# A nanobody interface on a CENP-V/GFA domain protein

A tyrosine near the C terminus of the target, a CENP-V/GFA domain-containing protein from Pseudomonadota, offers a binder both an aromatic face and a hydroxyl group. It lies in a site built largely from loops, where nonpolar patches alternate with charged side chains. Target and binder are modeled together as complexes, so every structure and binding outcome here is a prediction, not a measurement.

Target sequence: MNMYTGSCLCGGVAFEIDGELEPIQVCHCQQCRKAQGTALVTNIPVETTQLRWVRGEDLLKGYESTPGKQRVFCRECGSPVLSRLESLPGVVRIRAGLLNEALVTRPAFHFYVDSACNWWSIDDDLPQYPAGRS

Starting nanobody: QVQLVESGGGLVQVGGSLRLSCVVSGSISIKGYLGWYRQAPGKRREMVADIASFGETIYAGSVKGRFTISRDNAKKTSYLQMNNVKPEDTGVYYCRLLWRHSYWGQGTQVTVSS

Folding the sequences together gives this model.
Amino acid sequence: MNMYTGSCLCGGVAFEIDGELEPIQVCHCQQCRKAQGTALVTNIPVETTQLRWVRGEDLLKGYESTPGKQRVFCRECGSPVLSRLESLPGVVRIRAGLLNEALVTRPAFHFYVDSACNWWSIDDDLPQYPAGRS
Amino acid sequence: QVQLVESGGGLVQVGGSLRLSCVVSGSISIKGYLGWYRQAPGKRREMVADIASFGETIYAGSVKGRFTISRDNAKKTSYLQMNNVKPEDTGVYYCRLLWRHSYWGQGTQVTVSS
């Protein structure tokens, strides 16, 4: 399957991704946990050339959580949608949970595990990195 | 069927340089993460470096600043440039592809001699 669709909770923001997906990154950093209210975040790096907004691009709001990093969400329902870095302008990290179709891609690794919460355990054998990627 | 073949290992003097290559065959996609791991005798296999298809990297603290990982997506190849090598860099170096599954190469020996 080479076409994926996704939306925020209210449906006001909708998008399509054309082509194969990268493996899922599992982030344990504190900013991700606070931004989403979860133990971890599953994101998929997507080249911007693969991404098309079907509706509601004007509903997206960004929060600059550190210099050069934007966390983007739907202003109507609050759903986190993606994050992006100024240092990597051709890629966004889509929140995997927004995708509608069954995914062929799978988690590849955990990162920022030094910041992981103490109430959720990693129980797979994927690589675990203490800090982030650059 | 996916296969990973490492090359470029060998003997290198302390402070010297060596370049490892890993060619991926059988894969249709160049997505995923290409990494290098190493195993010294009596020790666990450890991550050395990893690079995404879109260029993001991670390095083990012990090699940061000395080793550089790169990849050529058209050739389905990753490279590990090892500079200023130390005796503790001795071991078998394995290429890894993270794509739906983990795929491993057979390894190439690197020996750092004084």
């Amino acid at each position: 399957m080479n076409m994926y669709t996704g939306s925020c909770l209210c449906g006001g923001v909708a998008f399509e991704i054309d082509g194969e997906l990268e493996p899922i990154q599992v982030c344990h950093c504190q900013q991700c946990r606070k931004a989403q209210g979860t133990a971890l975040v599953t994101n998929i790096p997507v080249e911007t050339t693969q991404l098309r907004w079907v509706r509601g691009e004007d509903l997206l709001k960004g929060y600059e959580s550190t210099p050069g990093k934007q966390r983007v969400f739907c202003r109507e329902c609050g759903s986190p949608v993606l994050s992006r870095l100024e240092s990597l302008p051709g890629v966004v990290r889509i929140r995997a949970g927004l995708l509608n179709e069954a995914l062929v891609t799978r988690p590849a690794f955990h990162f920022y595990v030094d910041s992981a919460c103490n109430w959720w355990s990693i129980d797979d054998d994927l690589p675990q990195y203490p800090a982030g990627r650059s | 069927q996916v296969q990973l073949v490492e090359s470029g290992g060998g003997l290198v003097q302390v402070g010297g340089s060596l370049r490892l290559s890993c060619v991926v065959s059988g894969s249709i996609s160049i997505k995923g993460y290409l990494g290098w791991y190493r195993q010294a005798p009596g020790k666990r296999r450890e991550m050395v470096a990893d690079i995404a298809s879109f260029g993001e990297t991670i390095y083990a603290g012990s090699v940061k600043g000395r080793f550089t990982i790169s990849r050529d997506n058209a050739k389905k190849t990753s490279y590990l440039q090892m500079n200023n090598v130390k005796p503790e860099d001795t071991g078998v170096y394995y290429c890894r592809l993270l794509w739906r599954h983990s795929y491993w190469g057979q390894g190439t020996q690197v020996t750092v001699s004084s």

Numbering runs sequentially along each chain and follows no antibody scheme. All substitutions are in the nanobody, and each step is compared with the current lead, initially the starting design.

## CDR2 and its CDR3 partners

The first step pairs Glu56Asp in CDR2 with Leu98Tyr in CDR3 and is predicted to diminish binding. The shorter aspartate keeps the salt bridge to target Arg93 but loses packing on Leu88 and Ser134 and a backbone hydrogen bond to Arg133. The tyrosine leaves target Pro127 for Pro23, Ala108 and the Pro107 backbone, while binder Arg100 comes near the like-charged target Arg106. Neither substitution can be blamed individually.

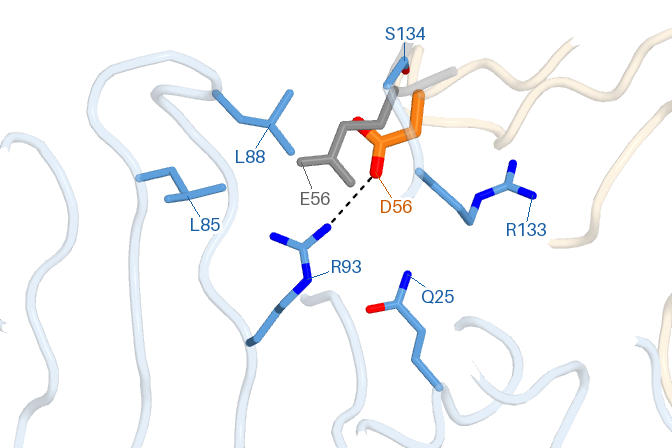
Glu56Asp near target Leu88, Arg93 and Arg133, with the old side chain gray, the new one orange and target residues blue. Here and below, any dashes link polar atoms that lie close in one sampled model; only those that persist from model to model count as bonds in the text.

Phe54Ser with Glu56Arg, both in CDR2, is predicted to diminish binding sharply, and no reliable complex emerges. Serine removes a ring that rests on target Glu22, Pro45, Leu88 and Val91, and arginine puts a positive charge where glutamate pairs with target Arg93. Either could be responsible.

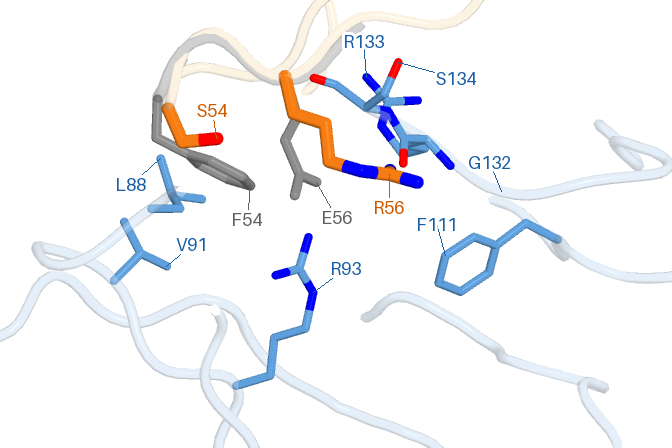
Phe54Ser and Glu56Arg laid onto the earlier pose, near target Leu88, Val91, Arg93 and Arg133.

Asp50Gln in CDR2 and His101Pro in CDR3 together are predicted to boost binding, and this variant becomes the current lead. Position 50 trades a salt bridge with target Arg133 for packing on Phe109 and Tyr129 and a hydrogen bond to Tyr129. Binder Lys31 also gains a salt bridge to target Glu47. Neither residue at position 101 holds a steady contact with the target.

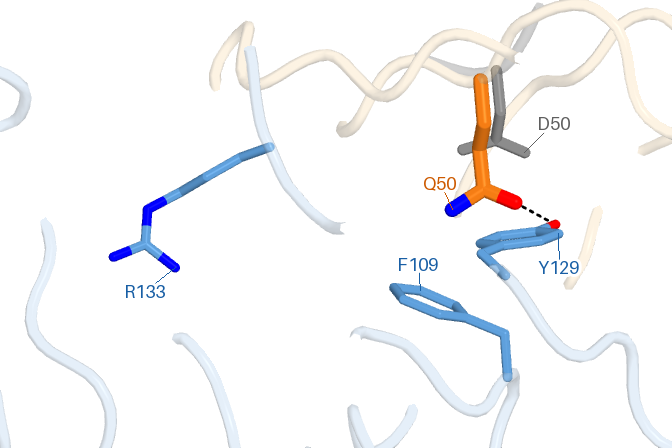
Asp50Gln beside target Phe109, Tyr129 and Arg133.

The reversion Gln50Asp, with Pro101 retained, leaves predicted binding about the same, so the lead keeps glutamine. Aspartate only grazes target Tyr129, and the hydrogen bond from binder Tyr37 to that residue disappears. Because these losses matter so little, the preceding gain may owe more to Pro101, perhaps through loop shape, although the contacts do not explain it.

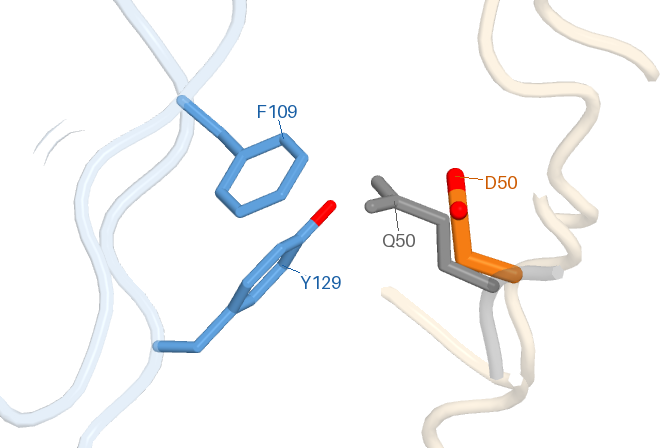
Gln50Asp beside target Phe109 and Tyr129.

## Nonpolar packing in CDR1 and CDR2

With Tyr33Trp in CDR1, a large drop in binding is predicted and the placement of the nanobody becomes uncertain. The tyrosine packs against target Pro23, Gln25, Ala108 and Phe109 and hydrogen-bonds to Gln25 and the Pro23 backbone. Tryptophan is bulkier and has no hydroxyl, so it probably cannot reproduce this fit.

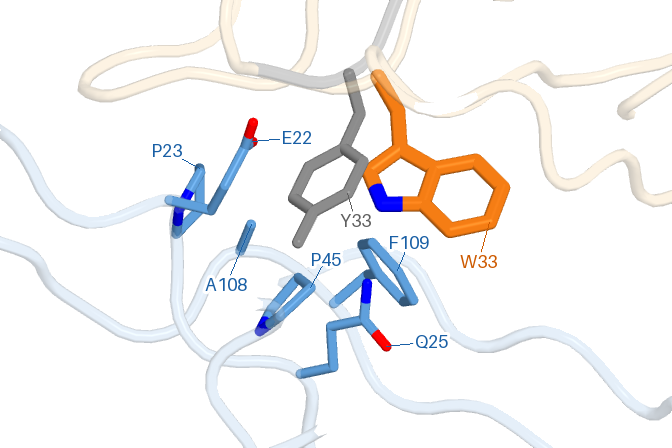
Tyr33Trp among target Pro23, Gln25, Ala108 and Phe109.

Phe54Asn is likewise predicted to diminish binding greatly, leaving no dependable binding mode. Like the earlier serine, asparagine is small and polar. This isolated substitution suggests that the patch formed by target Pro45, Leu88 and Val91 needs a large nonpolar cover.

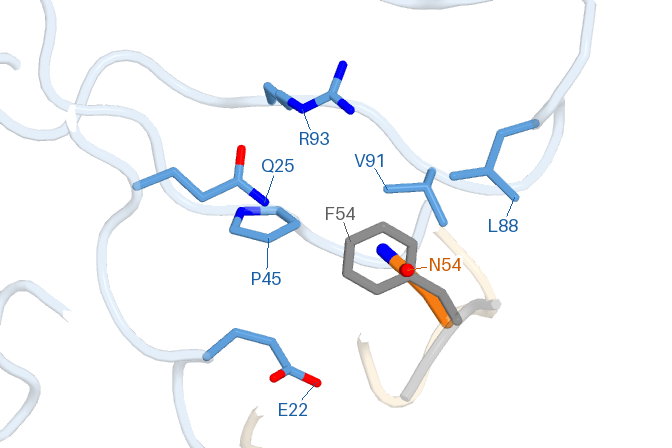
Phe54Asn facing target Glu22, Pro45, Leu88 and Val91.

Ile58Val in CDR2 brings a steep predicted loss of binding, again without a trustworthy pose. Isoleucine lies against target Phe109, Tyr129 and Gly132. Valine has similar chemistry but one carbon fewer, which points to reach as the requirement.

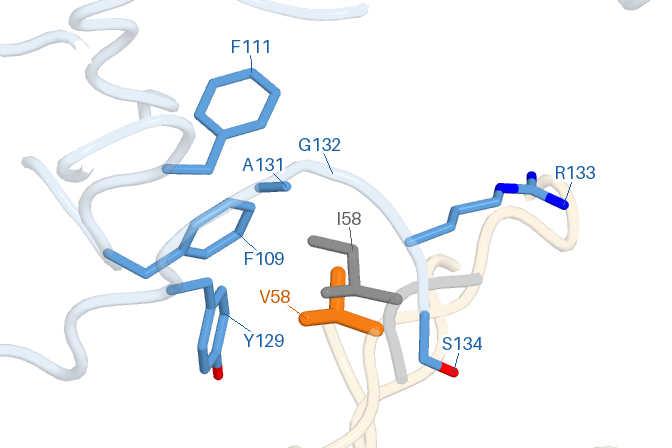
Ile58Val near target Phe109, Tyr129 and Gly132.

## The Phe109 and Pro127 surface

Arg96Gly, at the base of CDR3, is predicted to boost binding and is carried forward in the current lead. Arginine's packing on target Pro127 is lost, and glycine makes no lasting contact, but neighboring binder Leu98 now also reaches target Ala108. Removing a long, charged side chain may let the loop settle closer to this nonpolar surface.

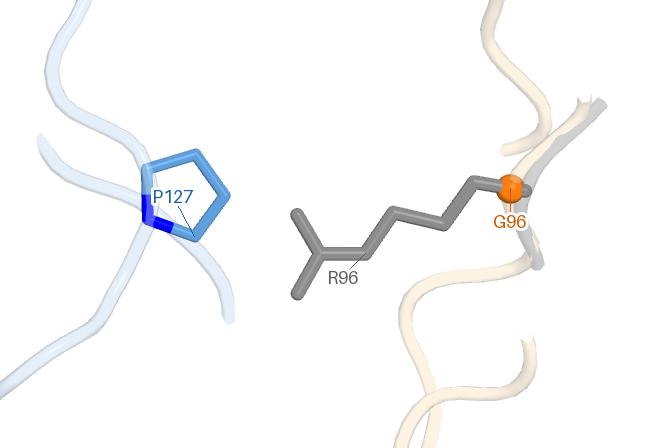
Arg96Gly beside target Pro127.

Repeated on the Gly96 background, Ile58Val is again predicted to diminish binding severely. This time the contacts can be read: valine keeps target Gly132 but loses Phe109 and Tyr129. That supports the inference that the extra carbon helps reach the aromatic rings.

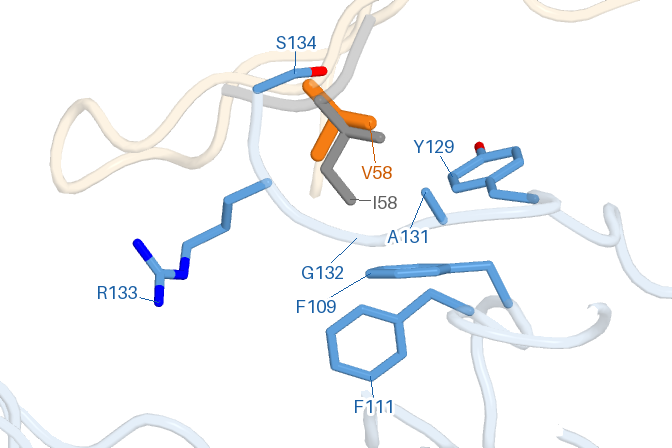
Ile58Val with target Phe109, Tyr129 and Gly132.

Predicted binding falls steeply with Leu98Phe, for which no convincing complex forms. Leucine fits against target Ala108, Phe109 and Pro127. A rigid ring may suit that space poorly, consistent with the earlier tyrosine moving away from Pro127.

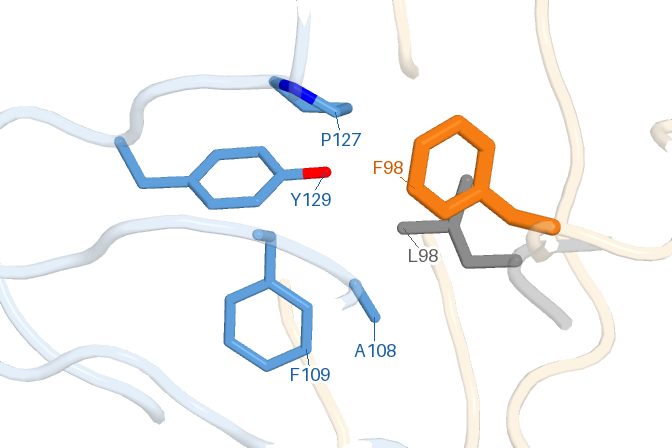
Leu98Phe near target Ala108, Phe109 and Pro127.

## Charged edges of the site

Lys31Arg in CDR1 conserves charge, yet it is predicted to diminish binding substantially. Lysine lies along target Glu20 and Glu22 and forms a salt bridge with Glu47. Arginine pairs with Glu22 instead and gives up Glu20 and Glu47, suggesting that placement of the charge matters.

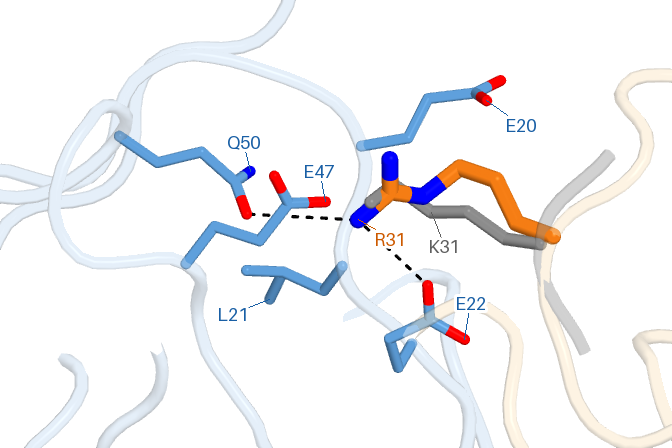
Lys31Arg among target Glu20, Glu22 and Glu47.

For Ser53Arg in CDR2, the prediction is far weaker binding and no settled pose. Serine hydrogen-bonds to target Glu22. Although arginine complements that charge, it is probably too long for such a close approach.

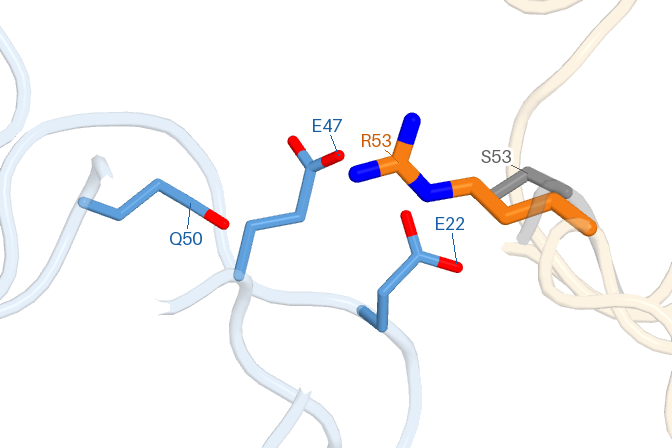
Ser53Arg near target Glu22 and Glu47.

Combining Glu56Asp with Arg100Lys in CDR3 is predicted to diminish binding heavily, and the complex is poorly defined. In the current lead, Glu56 bridges target Arg93 and Arg133, while Arg100 pairs with target Glu20 and rests on Val104 and Thr105. Both replacements keep their charge but shorten the reach, and their effects cannot be separated.

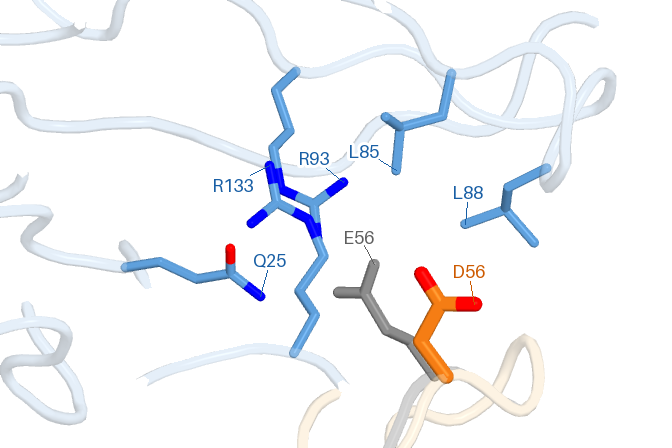
Glu56Asp laid onto the earlier pose, near target Arg93 and Arg133.

## CDR3 and the surroundings of Tyr129

Trp99Phe with Arg100Pro yields a major predicted decline in binding and no credible pose. Phenylalanine offers less surface than the tryptophan that covers target Glu20 and Pro23. Proline removes the charge that pairs with Glu20 and constrains the backbone, so both may contribute.

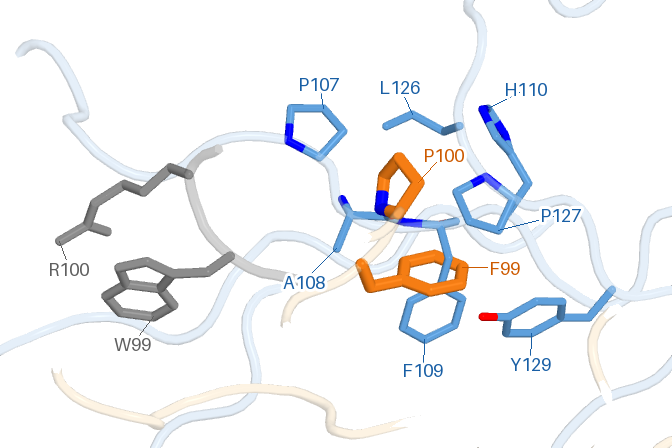
Trp99Phe and Arg100Pro laid onto the earlier pose, with target Pro107, Ala108, Phe109 and Pro127.

Tyr59His in CDR2, together with Leu98Phe, is predicted to diminish binding markedly, with the orientation unresolved. Tyr59 only brushes target Ser134. Since Leu98Phe alone has a similar predicted effect, this step says little about histidine.

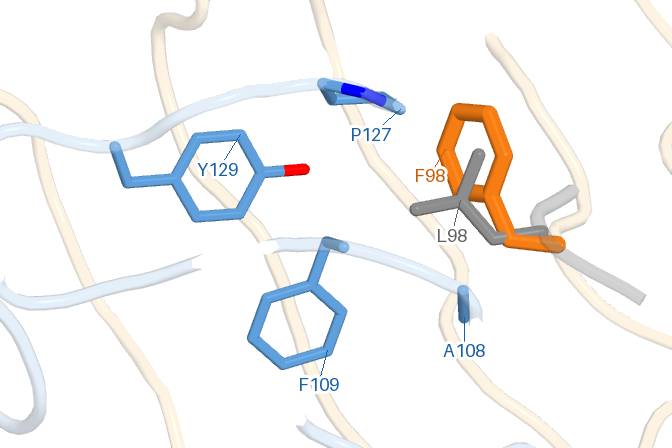
Leu98Phe laid onto the earlier pose, near target Ala108, Phe109 and Pro127.

Binding is also predicted to suffer badly from Gln50Trp, which gives no reliable arrangement. Glutamine tucks against target Phe109 and Tyr129 and hydrogen-bonds to the latter. The position tolerates the smaller aspartate, so the indole probably overfills it.

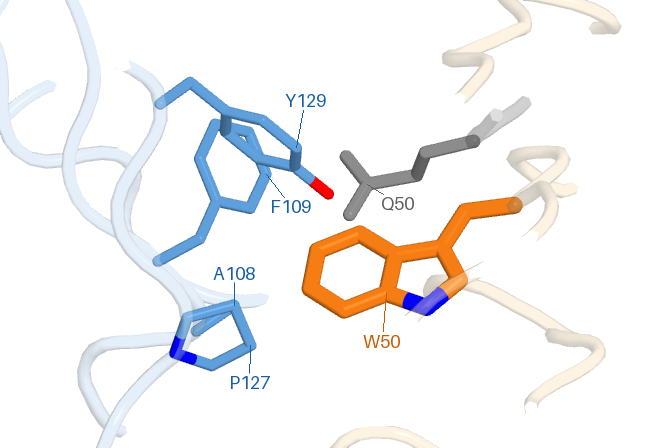
Gln50Trp beside target Phe109 and Tyr129.

Gln50Asp with Ile58Val is predicted to diminish binding by a wide margin. Aspartate hydrogen-bonds to target Tyr129 and regains the salt bridge with Arg133, while valine packs on those same residues. Neither now touches target Phe109. The earlier single substitutions implicate valine as the likelier cause.

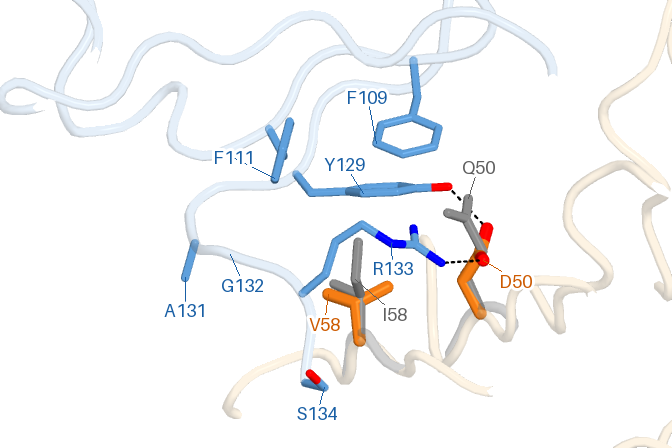
Gln50Asp and Ile58Val near target Phe109, Tyr129 and Arg133.

## What the site favors

The best design overall carries Asp50Gln, Arg96Gly and His101Pro. It is predicted to bind far better than the starting nanobody, with a confidently modeled interface.

Final nanobody: QVQLVESGGGLVQVGGSLRLSCVVSGSISIKGYLGWYRQAPGKRREMVAQIASFGETIYAGSVKGRFTISRDNAKKTSYLQMNNVKPEDTGVYYCGLLWRPSYWGQGTQVTVSS

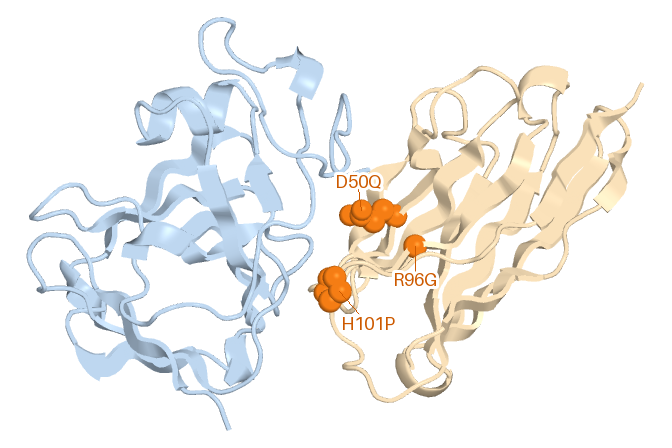
The final complex, with the target pale blue, the binder pale orange and the side chains that differ from the start as orange spheres.

The predictions favor closely sized nonpolar side chains: binder Phe54 over target Pro45, Leu88 and Val91, Ile58 against Phe109 and Tyr129, and Leu98 on Ala108, Phe109 and Pro127. Binder Tyr33 adds a ring that both packs and hydrogen-bonds around target Pro23 and Gln25. Position 50 accepts glutamine or aspartate, and CDR3 is predicted to do better with glycine at 96 and possibly proline at 101.

Toward the target's acidic edge, the models favor Lys31 and a small hydrogen-bonding Ser53. Binder Trp99 and Arg100 near target Glu20, and Glu56 facing Arg93 and Arg133, also appear worth keeping, although none is tested alone. The predictions argue against tryptophan at 33 or 50, an aromatic ring at 98, small polar residues at 54, valine at 58, and arginine at 31 or 53. On this target, matching charge or hydrophobicity appears insufficient unless length and shape also match.